# Variants of a Minibinder for a Bacterial Anti-Sigma Factor Antagonist

The target is an anti-sigma factor antagonist from Bacteria, and the binder is a 71-residue minibinder.

Target sequence: MSTQPKRRGLEVEDHGEITVVNFIDKKILDEQSIQKIGEDLFSLVDELGRKKILINFSNVEYLSSAALGKFITLNKKVNASGGKLVMCNINDDIFEVFEITKLNKLFNILKDEQTGLQAF

Starting binder, the first running best: MSYKELVRVVPKSFSPEELDDQRAEFAAEAFEASFRLKVDPGKRLVESEMGETRDGDGNTVLTFRVYYEPR

Co-folded model of the target and the binder:
């Protein structure tokens, strides 16, 4: 069985009851990749019933509006299911824009993975 | 001081759920527009304004303005 290039996009690991999502690519720019990542993220809630999700942005240098739209939708899905979404390791340039646009009020954003894991 | 402005008119015929989707899309566009200014080495991002009003026909008007200056 040949290995699929499944690792282009995101990597998911369990830390007890917490699902940790890591991104492999530094930039998520093309529409097909964004759509695929969104589908994988939504399946964590819709198919796998995950309620505690930590998204690690340590490798992310750019967020398009399409990618951010997927995270907004994911946040709504997780909250509607009674779960909690936490984001961590957002770099300073990206975090400043979250603050200026007031999108930091929609999300639980914490400094790093360890702090994020403790927020559940 | 310079700024970039985004405006979106959402018809009153939209359901509350559809309006909320429009707010999310608009916020994501505002984010990207602001981030492009943040990473531009010739510009310094200063502040922004986000607003929501009603026009005379009952439509929802979403507004966003982000301010910047030369670095």
């Amino acid at each position: 069985m040949s290995t699929q290039p499944k690792r282009r996009g995101l990597e998911v690991e369990d830390h007890g009851e917490i699902t940790v999502v890591n991104f492999i690519d530094k930039k998520i720019l093309d529409e097909q990749s964004i759509q695929k990542i969104g589908e994988d993220l939504f399946s964590l809630v819709d198919e796998l019933g995950r309620k505690k999700i930590l998204i690690n942005f340590s490798n992310v240098e750019y967020l398009s509006s399409a990618a951010l739209g997927k995270f907004i939708t994911l946040n709504k899905k997780v909250n509607a299911s009674g779960g909690k979404l936490v984001m961590c390791n957002i770099n300073d340039d990206i975090f400043e824009v979250f603050e200026i646009t007031k999108l930091n009020k929609l999300f639980n954003i914490l400094k790093d993975e360890q702090t994020g894991l403790q927020a559940f | 001081m310079s700024y970039k402005e985004l405006v979106r008119v959402v018809p009153k015929s939209f359901s509350p759920e559809e309006l909320d989707d429009q707010r999310a899309e608009f916020a994501a566009e505002a984010f990207e527009a602001s981030f492009r200014l943040k990473v531009d080495p010739g510009k310094r991002l200063v502040e922004s304004e986000m607003g929501e009003t009603r026009d005379g026909d009952g439509n929802t008007v979403l507004t966003f303005r982000v301010y910047y200056e030369p670095r």

Nobody has measured binding here: the structures and the effects described are all computed by a structure prediction model.

## A27E, F31L and F35L

What happens when helix 1 of the binder trades two aromatic rings for leucines and gains an acid? In the running best, Phe31 packs against target residues Leu63, Leu68, Val97, Phe98 and Leu103. Phe35 lies against Tyr62, Asp93, Ile94 and Val97, while Ala27 only grazes Leu103.

Prediction: binding is greatly reduced, and the running best stands. Leu31 still meets Leu68, Val97, Phe98 and Leu103, and adds Thr101, but loses Leu63. Leu35 gives up Tyr62 and Asp93 and picks up Leu63. Glu27 now packs on Leu103, an awkward place for a charge. A poorer fit to this greasy surface is a likely reason, though the three mutations cannot be separated.

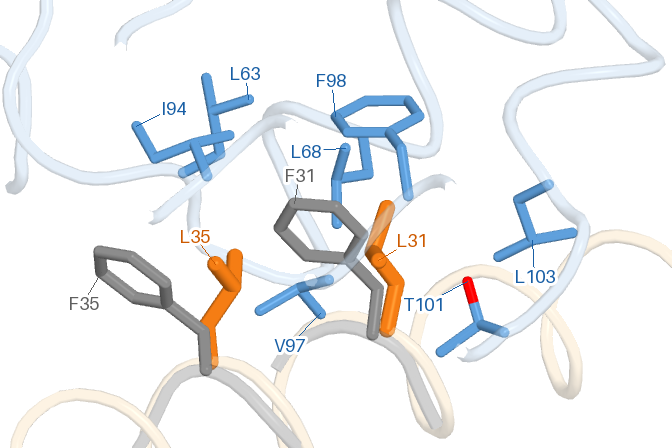
Close-up of F31L and F35L, with the old side chains gray, the new ones orange and target residues, including Leu63, Leu68, Val97 and Phe98, blue. Here and below, any dashes link polar atoms that lie close in one sampled model; the text goes by what most predictions agree on, which may be fewer bonds.

## F31Y, F35S and K38G

Suppose Phe31 keeps its ring but gains a hydroxyl, while two neighbours on helix 1 are cut down. Phe31 and Phe35 have the contacts just described. Lys38 packs on the target's Asp93, Glu96 and Val97 and forms salt bridges with both acids. How much of this can the helix spare?

Prediction: binding is greatly reduced, so nothing is carried forward. The model finds no arrangement of the two proteins that it trusts, which leaves no new contacts to read. Ser35 is small and polar, and Gly38 has no side chain to offer the acids, so lost packing and lost charge pairing may both contribute. The variant does not say which mutation matters most.

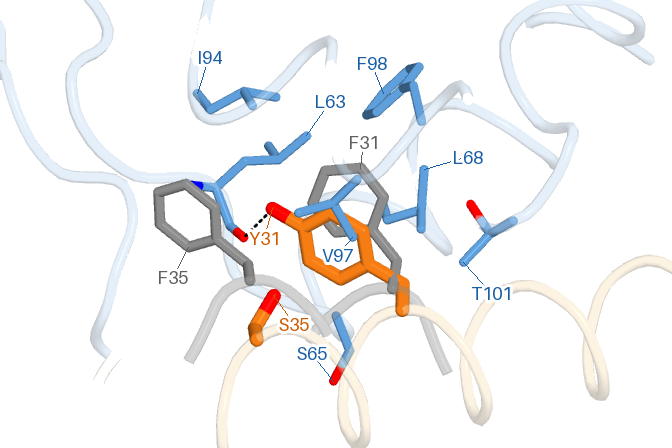
Close-up of F31Y and F35S near target residues Leu63, Leu68, Ile94, Val97 and Phe98.

## D20Y, D21Y and E32T

Can tyrosines replace acids near a target lysine? On helix 1, Asp21 makes a salt bridge with the target's Lys76, and Asp20 barely reaches it. Further along, Glu32 hydrogen-bonds to Tyr62 and Ser65, including the backbone of Ser65, and packs on Ser64 and Ser65.

Prediction: binding is greatly reduced, and the running best is unchanged. Tyr20 packs on Lys76 and Leu106, and Tyr21 on Lys76. Glu17 takes over a salt bridge with that lysine. Thr32 keeps only the hydrogen bond to the backbone of Ser65, and on strand 2 Leu45 and Ser48 lose contacts with Ile100. Threonine is shorter than glutamate and uncharged, which may explain part of the loss, but the mutations came together.

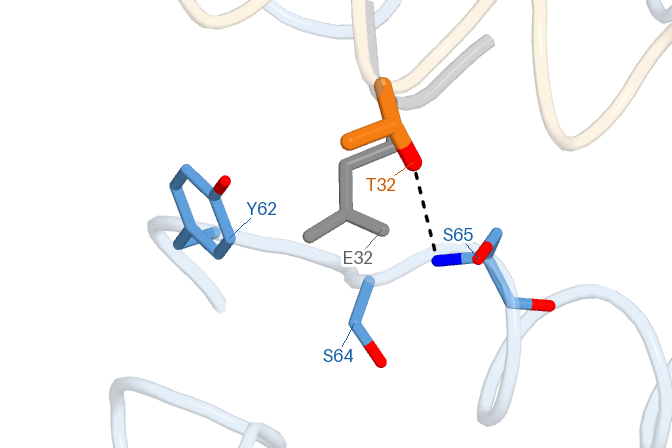
Close-up of E32T beside target residues Tyr62, Ser64 and Ser65.

## A27L, R36Y and L45S

What if helix 1 gains bulk while strand 2 gives some up? Ala27 and Arg36, both on the helix, only brush Leu103 and Tyr62 of the target. Leu45, on strand 2, packs on the target's Ile100.

Prediction: a large loss, with binding greatly reduced and no mutation kept. Again the model offers no placement it trusts, so the new side chains cannot be assigned contacts. Serine is a weak substitute for leucine against isoleucine, and that may hurt. Whether the larger residues at 27 and 36 also do harm remains open.

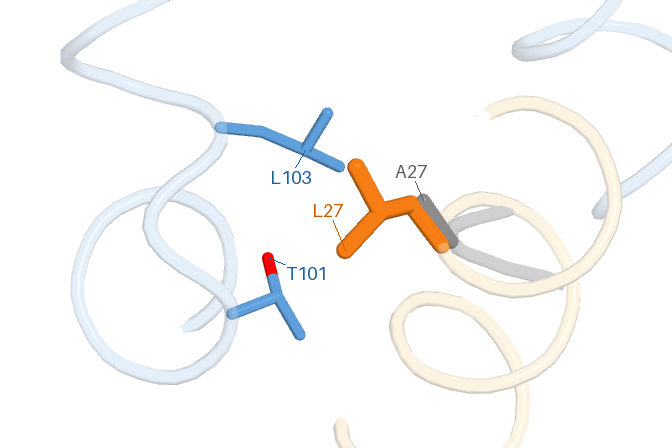
Close-up of A27L near target residues Thr101 and Leu103.

## A24H, F31E and R36P

Would the helix tolerate a charge in place of its central ring? Ala24 packs on the target's Ile72, Phe31 sits among Leu63, Leu68, Val97, Phe98 and Leu103, and Arg36 has only a glancing contact with Tyr62. All three are on helix 1.

Prediction: binding is reduced, and the running best stays. The binder settles in a different pose, in which none of the three new residues keeps a steady contact with the target. A charged glutamate suits a hydrophobic pocket poorly, and proline tends to disrupt helices. Either could be involved, and this variant does not tell them apart.

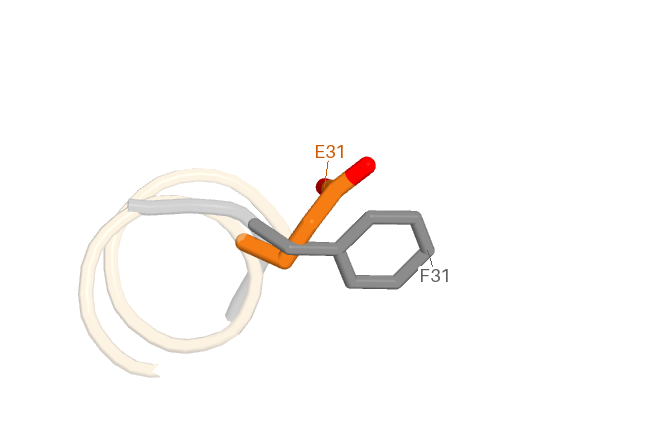
Close-up of F31E, with the old binder laid onto the new pose and no target residue close enough to be drawn.

## A24W, F31Y and V46Y

Now consider three larger or more polar aromatic choices. Ala24 touches Ile72, and Phe31 fills the same hydrophobic cluster as before. Val46, on strand 2, barely meets Ile100. Does the interface have room for them?

Prediction: binding is improved, and all three mutations go into the running best. Trp24 packs on Ile72, Leu103 and Leu106. Tyr31 keeps every contact of the phenylalanine and adds Ile94 and Thr101, while Tyr46 has no steady contact. Elsewhere Glu17 pairs with Lys76, Met50 reaches Thr101 and Phe64 reaches Ile100, although Leu45 and Ser48 lose contacts with Ile100. The wider hydrophobic cover from Trp24 is a plausible source of the gain, but it is not isolated.

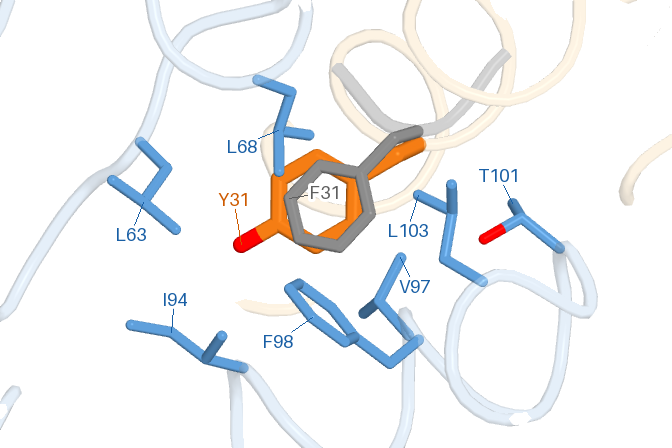
Close-up of F31Y among target residues Leu63, Leu68, Ile94, Val97, Phe98, Thr101 and Leu103.

## D20E, W24D and M50W

Should the new tryptophan at 24 give way to an acid, while another tryptophan appears on strand 2? Trp24 packs on Ile72, Leu103 and Leu106. Met50 packs on Thr101, and Asp20 has no steady contact.

Prediction: binding is improved again, and these three mutations are carried forward. Glu20 and Asp24 both form salt bridges with Lys76, and Asp24 still packs on Ile72. Trp50 packs on Leu103 and hydrogen-bonds to the backbone of Thr101. Leu45 and Ser48 recover their contacts with Ile100, and the backbone of Ser48 bonds to Lys102. In exchange, Glu17 and Asp21 release Lys76, and Ala27 leaves Leu103. Acids placed near a lysine are a reasonable explanation, shared with whatever Trp50 adds.

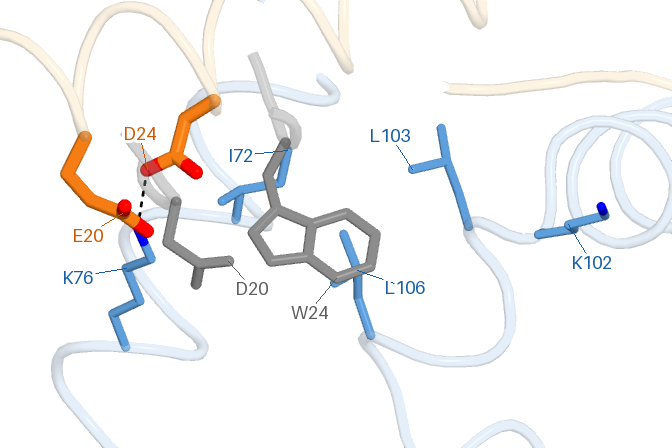
Close-up of W24D and D20E near target residues Ile72, Lys76, Lys102, Leu103 and Leu106.

## A28I

Here is a single mutation. Ala28, on helix 1, packs on Ser65 and Leu68 of the target. Does a bigger hydrophobic side chain cover more of that surface?

Prediction: binding is greatly reduced, so alanine stays. Ile28 packs on Ser65, Gly69 and Ile72 but no longer on Leu68. Nearby, Glu32 loses its hydrogen bond to Tyr62 and its packing on Ser64. The likely reason is size: the helix seems to lie close to the target here, and a branched side chain may push neighbours out of place.

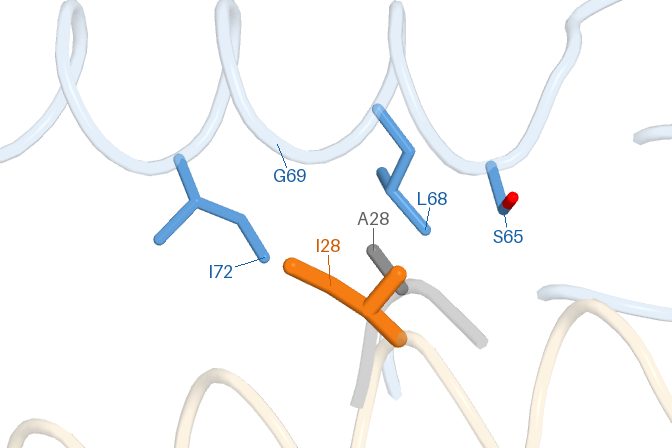
Close-up of A28I beside target residues Ser65, Leu68, Gly69 and Ile72.

## F35N

What does the ring at 35 contribute on its own? Phe35 packs on the target's Tyr62, Asp93, Ile94 and Val97. Asparagine is smaller and polar.

Prediction: with this one mutation, binding is reduced, and the running best keeps Phe35. Asn35 has only marginal contact with Tyr62 and Val97. Glu32 again loses its bond to Tyr62, and Ala28 loses Leu68, while Tyr31 gains contact with Ser65. A polar amide probably cannot replace the hydrophobic packing lost against Ile94 and Val97.

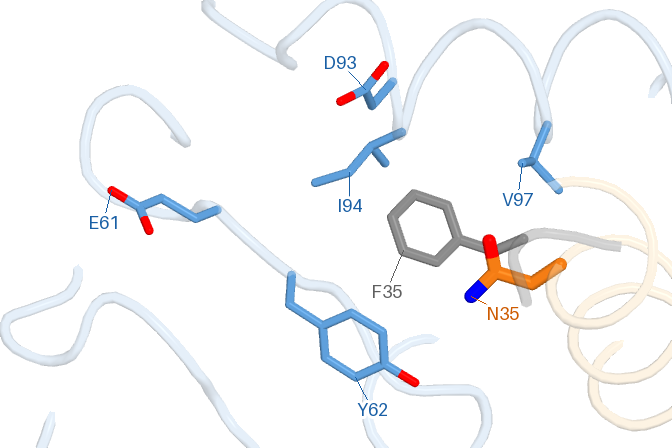
Close-up of F35N near target residues Glu61, Tyr62, Asp93, Ile94 and Val97.

## A28L

Return to position 28, where alanine touches Ser65 and Leu68. Leucine is as large as isoleucine but branches further from the backbone. Is that enough to change the answer?

Prediction: binding is greatly reduced, and Ala28 remains. Leu28 packs on Leu68, Gly69 and Ile72. Asp24 loses its packing on Ile72, and Glu32 loses both its bond to Tyr62 and its contact with Ser64. As with isoleucine, the added bulk probably displaces useful neighbours, whatever the shape of the side chain.

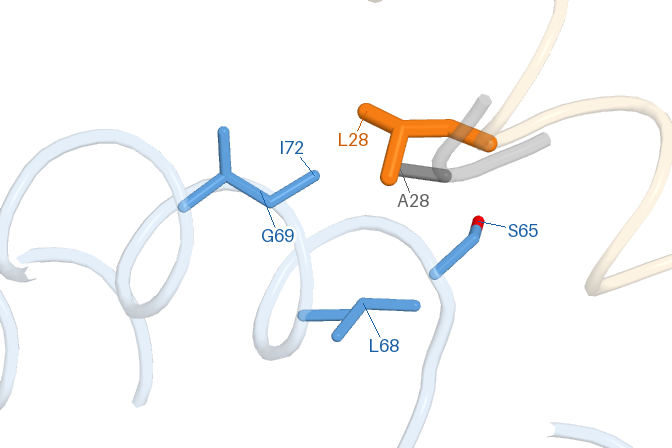
Close-up of A28L beside target residues Ser65, Leu68, Gly69 and Ile72.

## Y31F

How much does one hydroxyl matter? Tyr31 packs on Leu63, Leu68, Val97, Phe98 and Leu103 of the target, and this mutation restores the phenylalanine of the starting design.

Prediction: binding is improved, and Phe31 joins the running best. It packs on the very same target residues, and Ala27 regains Leu103. Since the ring's contacts match, the likely difference is polarity: phenylalanine has no hydroxyl to bury among hydrophobic neighbours.

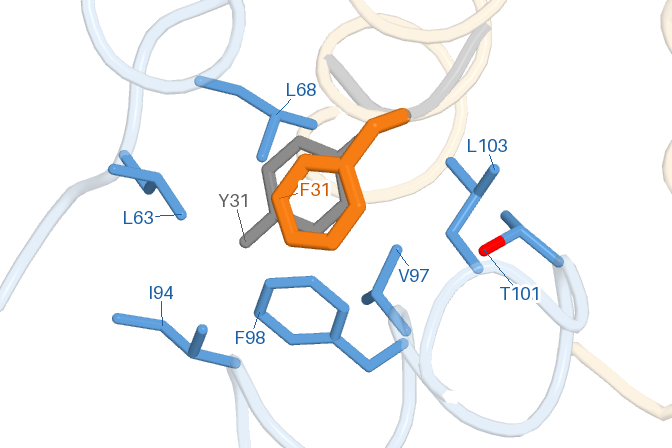
Close-up of Y31F among target residues Leu63, Leu68, Ile94, Val97, Phe98, Thr101 and Leu103.

## G51E

Can a charge be added at the edge of the interface? Gly51, on strand 2, has no steady contact with the target.

Prediction: binding is essentially unchanged, and the running best keeps glycine. Glu51 finds no target partner either. Ser48 loses its packing on Ile100, apparently at little cost. A side chain that meets nothing on the target would be expected to matter little.

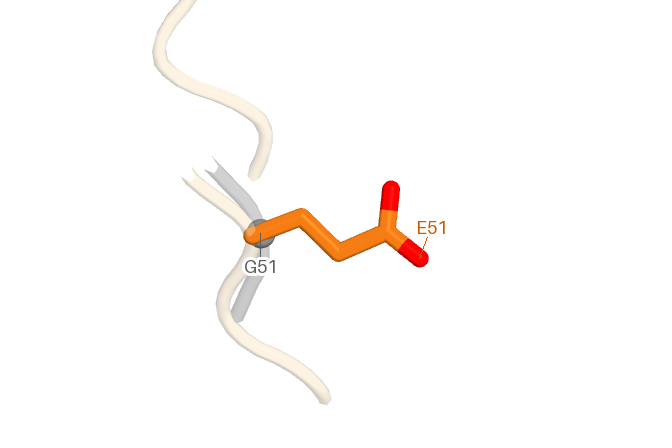
Close-up of G51E, where no target residue is close enough to be drawn.

## F35L

Must the side chain at 35 be aromatic, or merely hydrophobic? Phe35 still packs on Tyr62, Asp93, Ile94 and Val97, and leucine is now tried there alone.

Prediction: binding is about the same, and Phe35 is retained. Leu35 holds on to Tyr62, Ile94 and Val97, exchanging Asp93 for Leu63. Leucine is hydrophobic too, which probably lets it fill the role well enough.

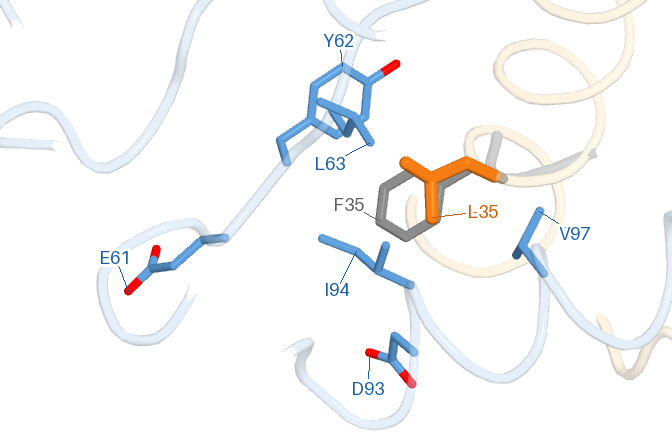
Close-up of F35L near target residues Glu61, Tyr62, Leu63, Asp93, Ile94 and Val97.

## F35L, Y46V and W50I

What if that leucine comes with two smaller residues on strand 2? Tyr46 barely touches Ile100. Trp50 packs on Leu103 and hydrogen-bonds to the backbone of Thr101.

Prediction: no clear change in binding, and the running best stays. Leu35 has the same contacts as when tried alone, and Val46 still only skims Ile100. Ile50 packs on Lys102 instead, and the backbone bond from Ser48 to Lys102 disappears. The contacts do not explain why these losses cost so little.

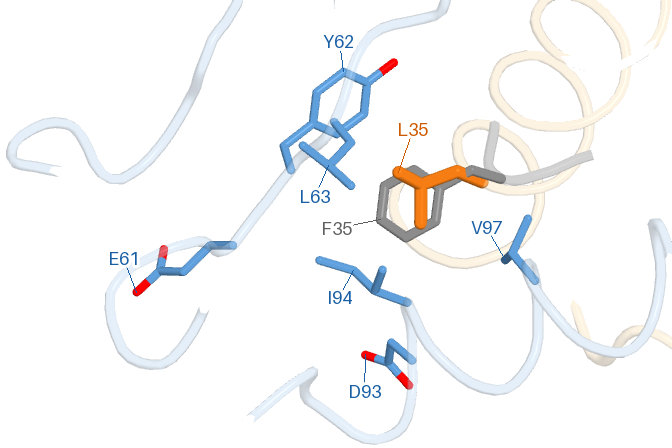
Close-up of F35L near target residues Glu61, Tyr62, Leu63, Asp93, Ile94 and Val97.

## T63R

Does a long, positively charged side chain on strand 3 find a partner? Thr63 has no steady contact with the target.

Prediction: binding is practically unchanged, and threonine is kept. Arg63 makes no steady contact either, so this position probably lies outside the working interface.

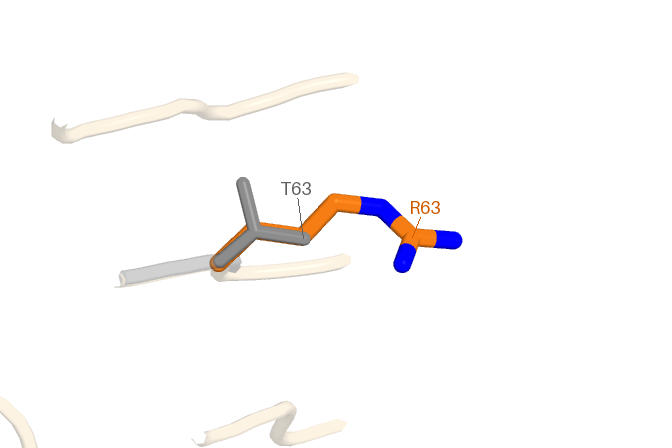
Close-up of T63R, where no target residue is close enough to be drawn.

## S48L

Could a greasier residue serve strand 2 better? Ser48 packs on Ile100, its side chain hydrogen-bonds to the backbone of Ile100, and its own backbone bonds to Lys102.

Prediction: binding is greatly reduced, and Ser48 stays. Leu48 packs on Ile100 and Thr101, but both hydrogen bonds are gone. Leu45 also leaves Ile100, and Trp50 loses its bond to Thr101. Leucine's side chain cannot hydrogen-bond, and its bulk may disturb the strand's pairing with the target.

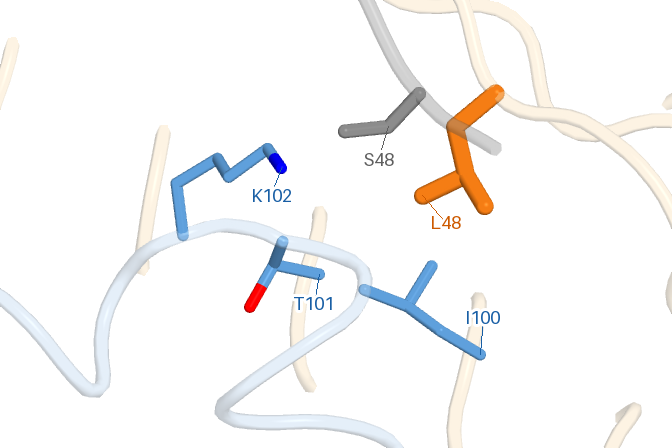
Close-up of S48L near target residues Ile100, Thr101 and Lys102.

## D24E, E32N and R36K

How exact must the polar residues of helix 1 be? Asp24 packs on Ile72 and pairs with Lys76. Glu32 bonds to Tyr62 and to Ser65, including its backbone, and packs on Tyr62, Ser64 and Ser65. Arg36 barely touches Tyr62.

Prediction: binding is reduced, and none of the three is adopted. Glu24 keeps the salt bridge and the packing on Ile72. Asn32 keeps its bond to Tyr62 but loses those to Ser65, and Lys36 has no steady contact. The loss of glutamate's charge and reach at 32 is the likeliest reason, though not an isolated one.

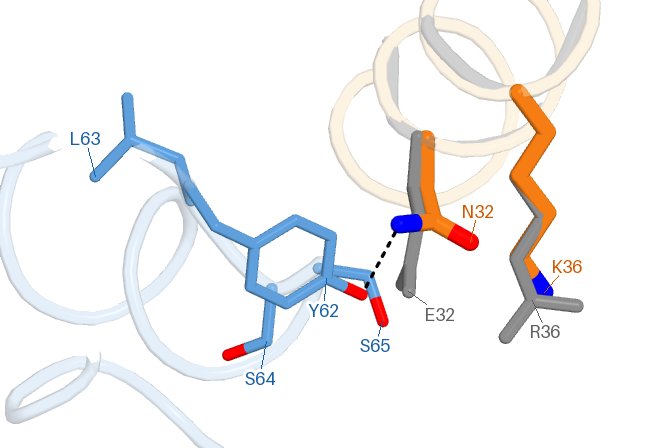
Close-up of E32N and R36K near target residues Tyr62, Leu63, Ser64 and Ser65.

## The final design

The overall best is the running best set by Y31F. It differs from the starting design by D20E, A24D, V46Y and M50W, with Phe31 back in place, and its predicted binding is far better than at the start.

Final binder sequence: MSYKELVRVVPKSFSPEELEDQRDEFAAEAFEASFRLKVDPGKRLYESEWGETRDGDGNTVLTFRVYYEPR

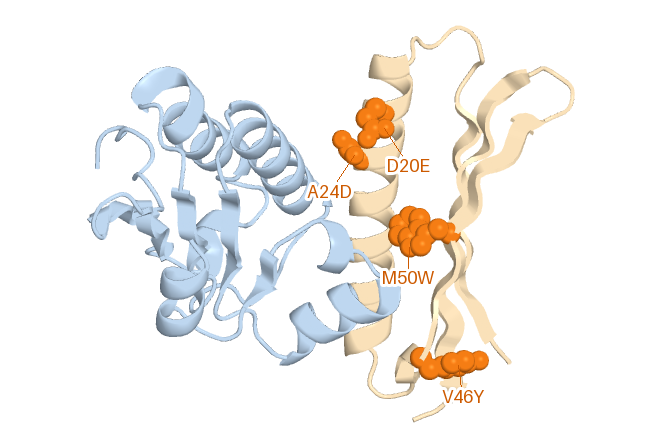
The whole final complex, with the target pale blue, the binder pale orange and the side chains that differ from the start shown as orange spheres.

## What this target wants from a binder

The predictions favor a helix with a hydrophobic centre and charged ends, supported by a strand along Ile100 to Leu103 of the target. At 31 they favor phenylalanine: tyrosine is workable but weaker, and leucine and glutamate appear only in groups that lose. Position 35 needs a hydrophobic side chain, phenylalanine or leucine, and asparagine is a poor choice. Position 28 should stay alanine, since two larger residues each fail alone.

Around these, charge appears to help. Acids at 20 and 24 suit Lys76, and Lys38 suits Asp93 and Glu96, though none of these was tested alone. Glutamate at 32 looks valuable beside Tyr62 and Ser65, because threonine and asparagine both sit in groups that lose.

On the strand, serine at 48 is strongly favored over leucine. Leu45 probably helps by packing on Ile100, but its only replacement came with other mutations. Position 50 is less strict, as isoleucine does about as well as tryptophan in a combined variant. Positions 51 and 63 touch nothing steadily, so changes there promise little. Above all, the predictions advise against adding bulk where the helix lies close, or polarity where the target is greasy.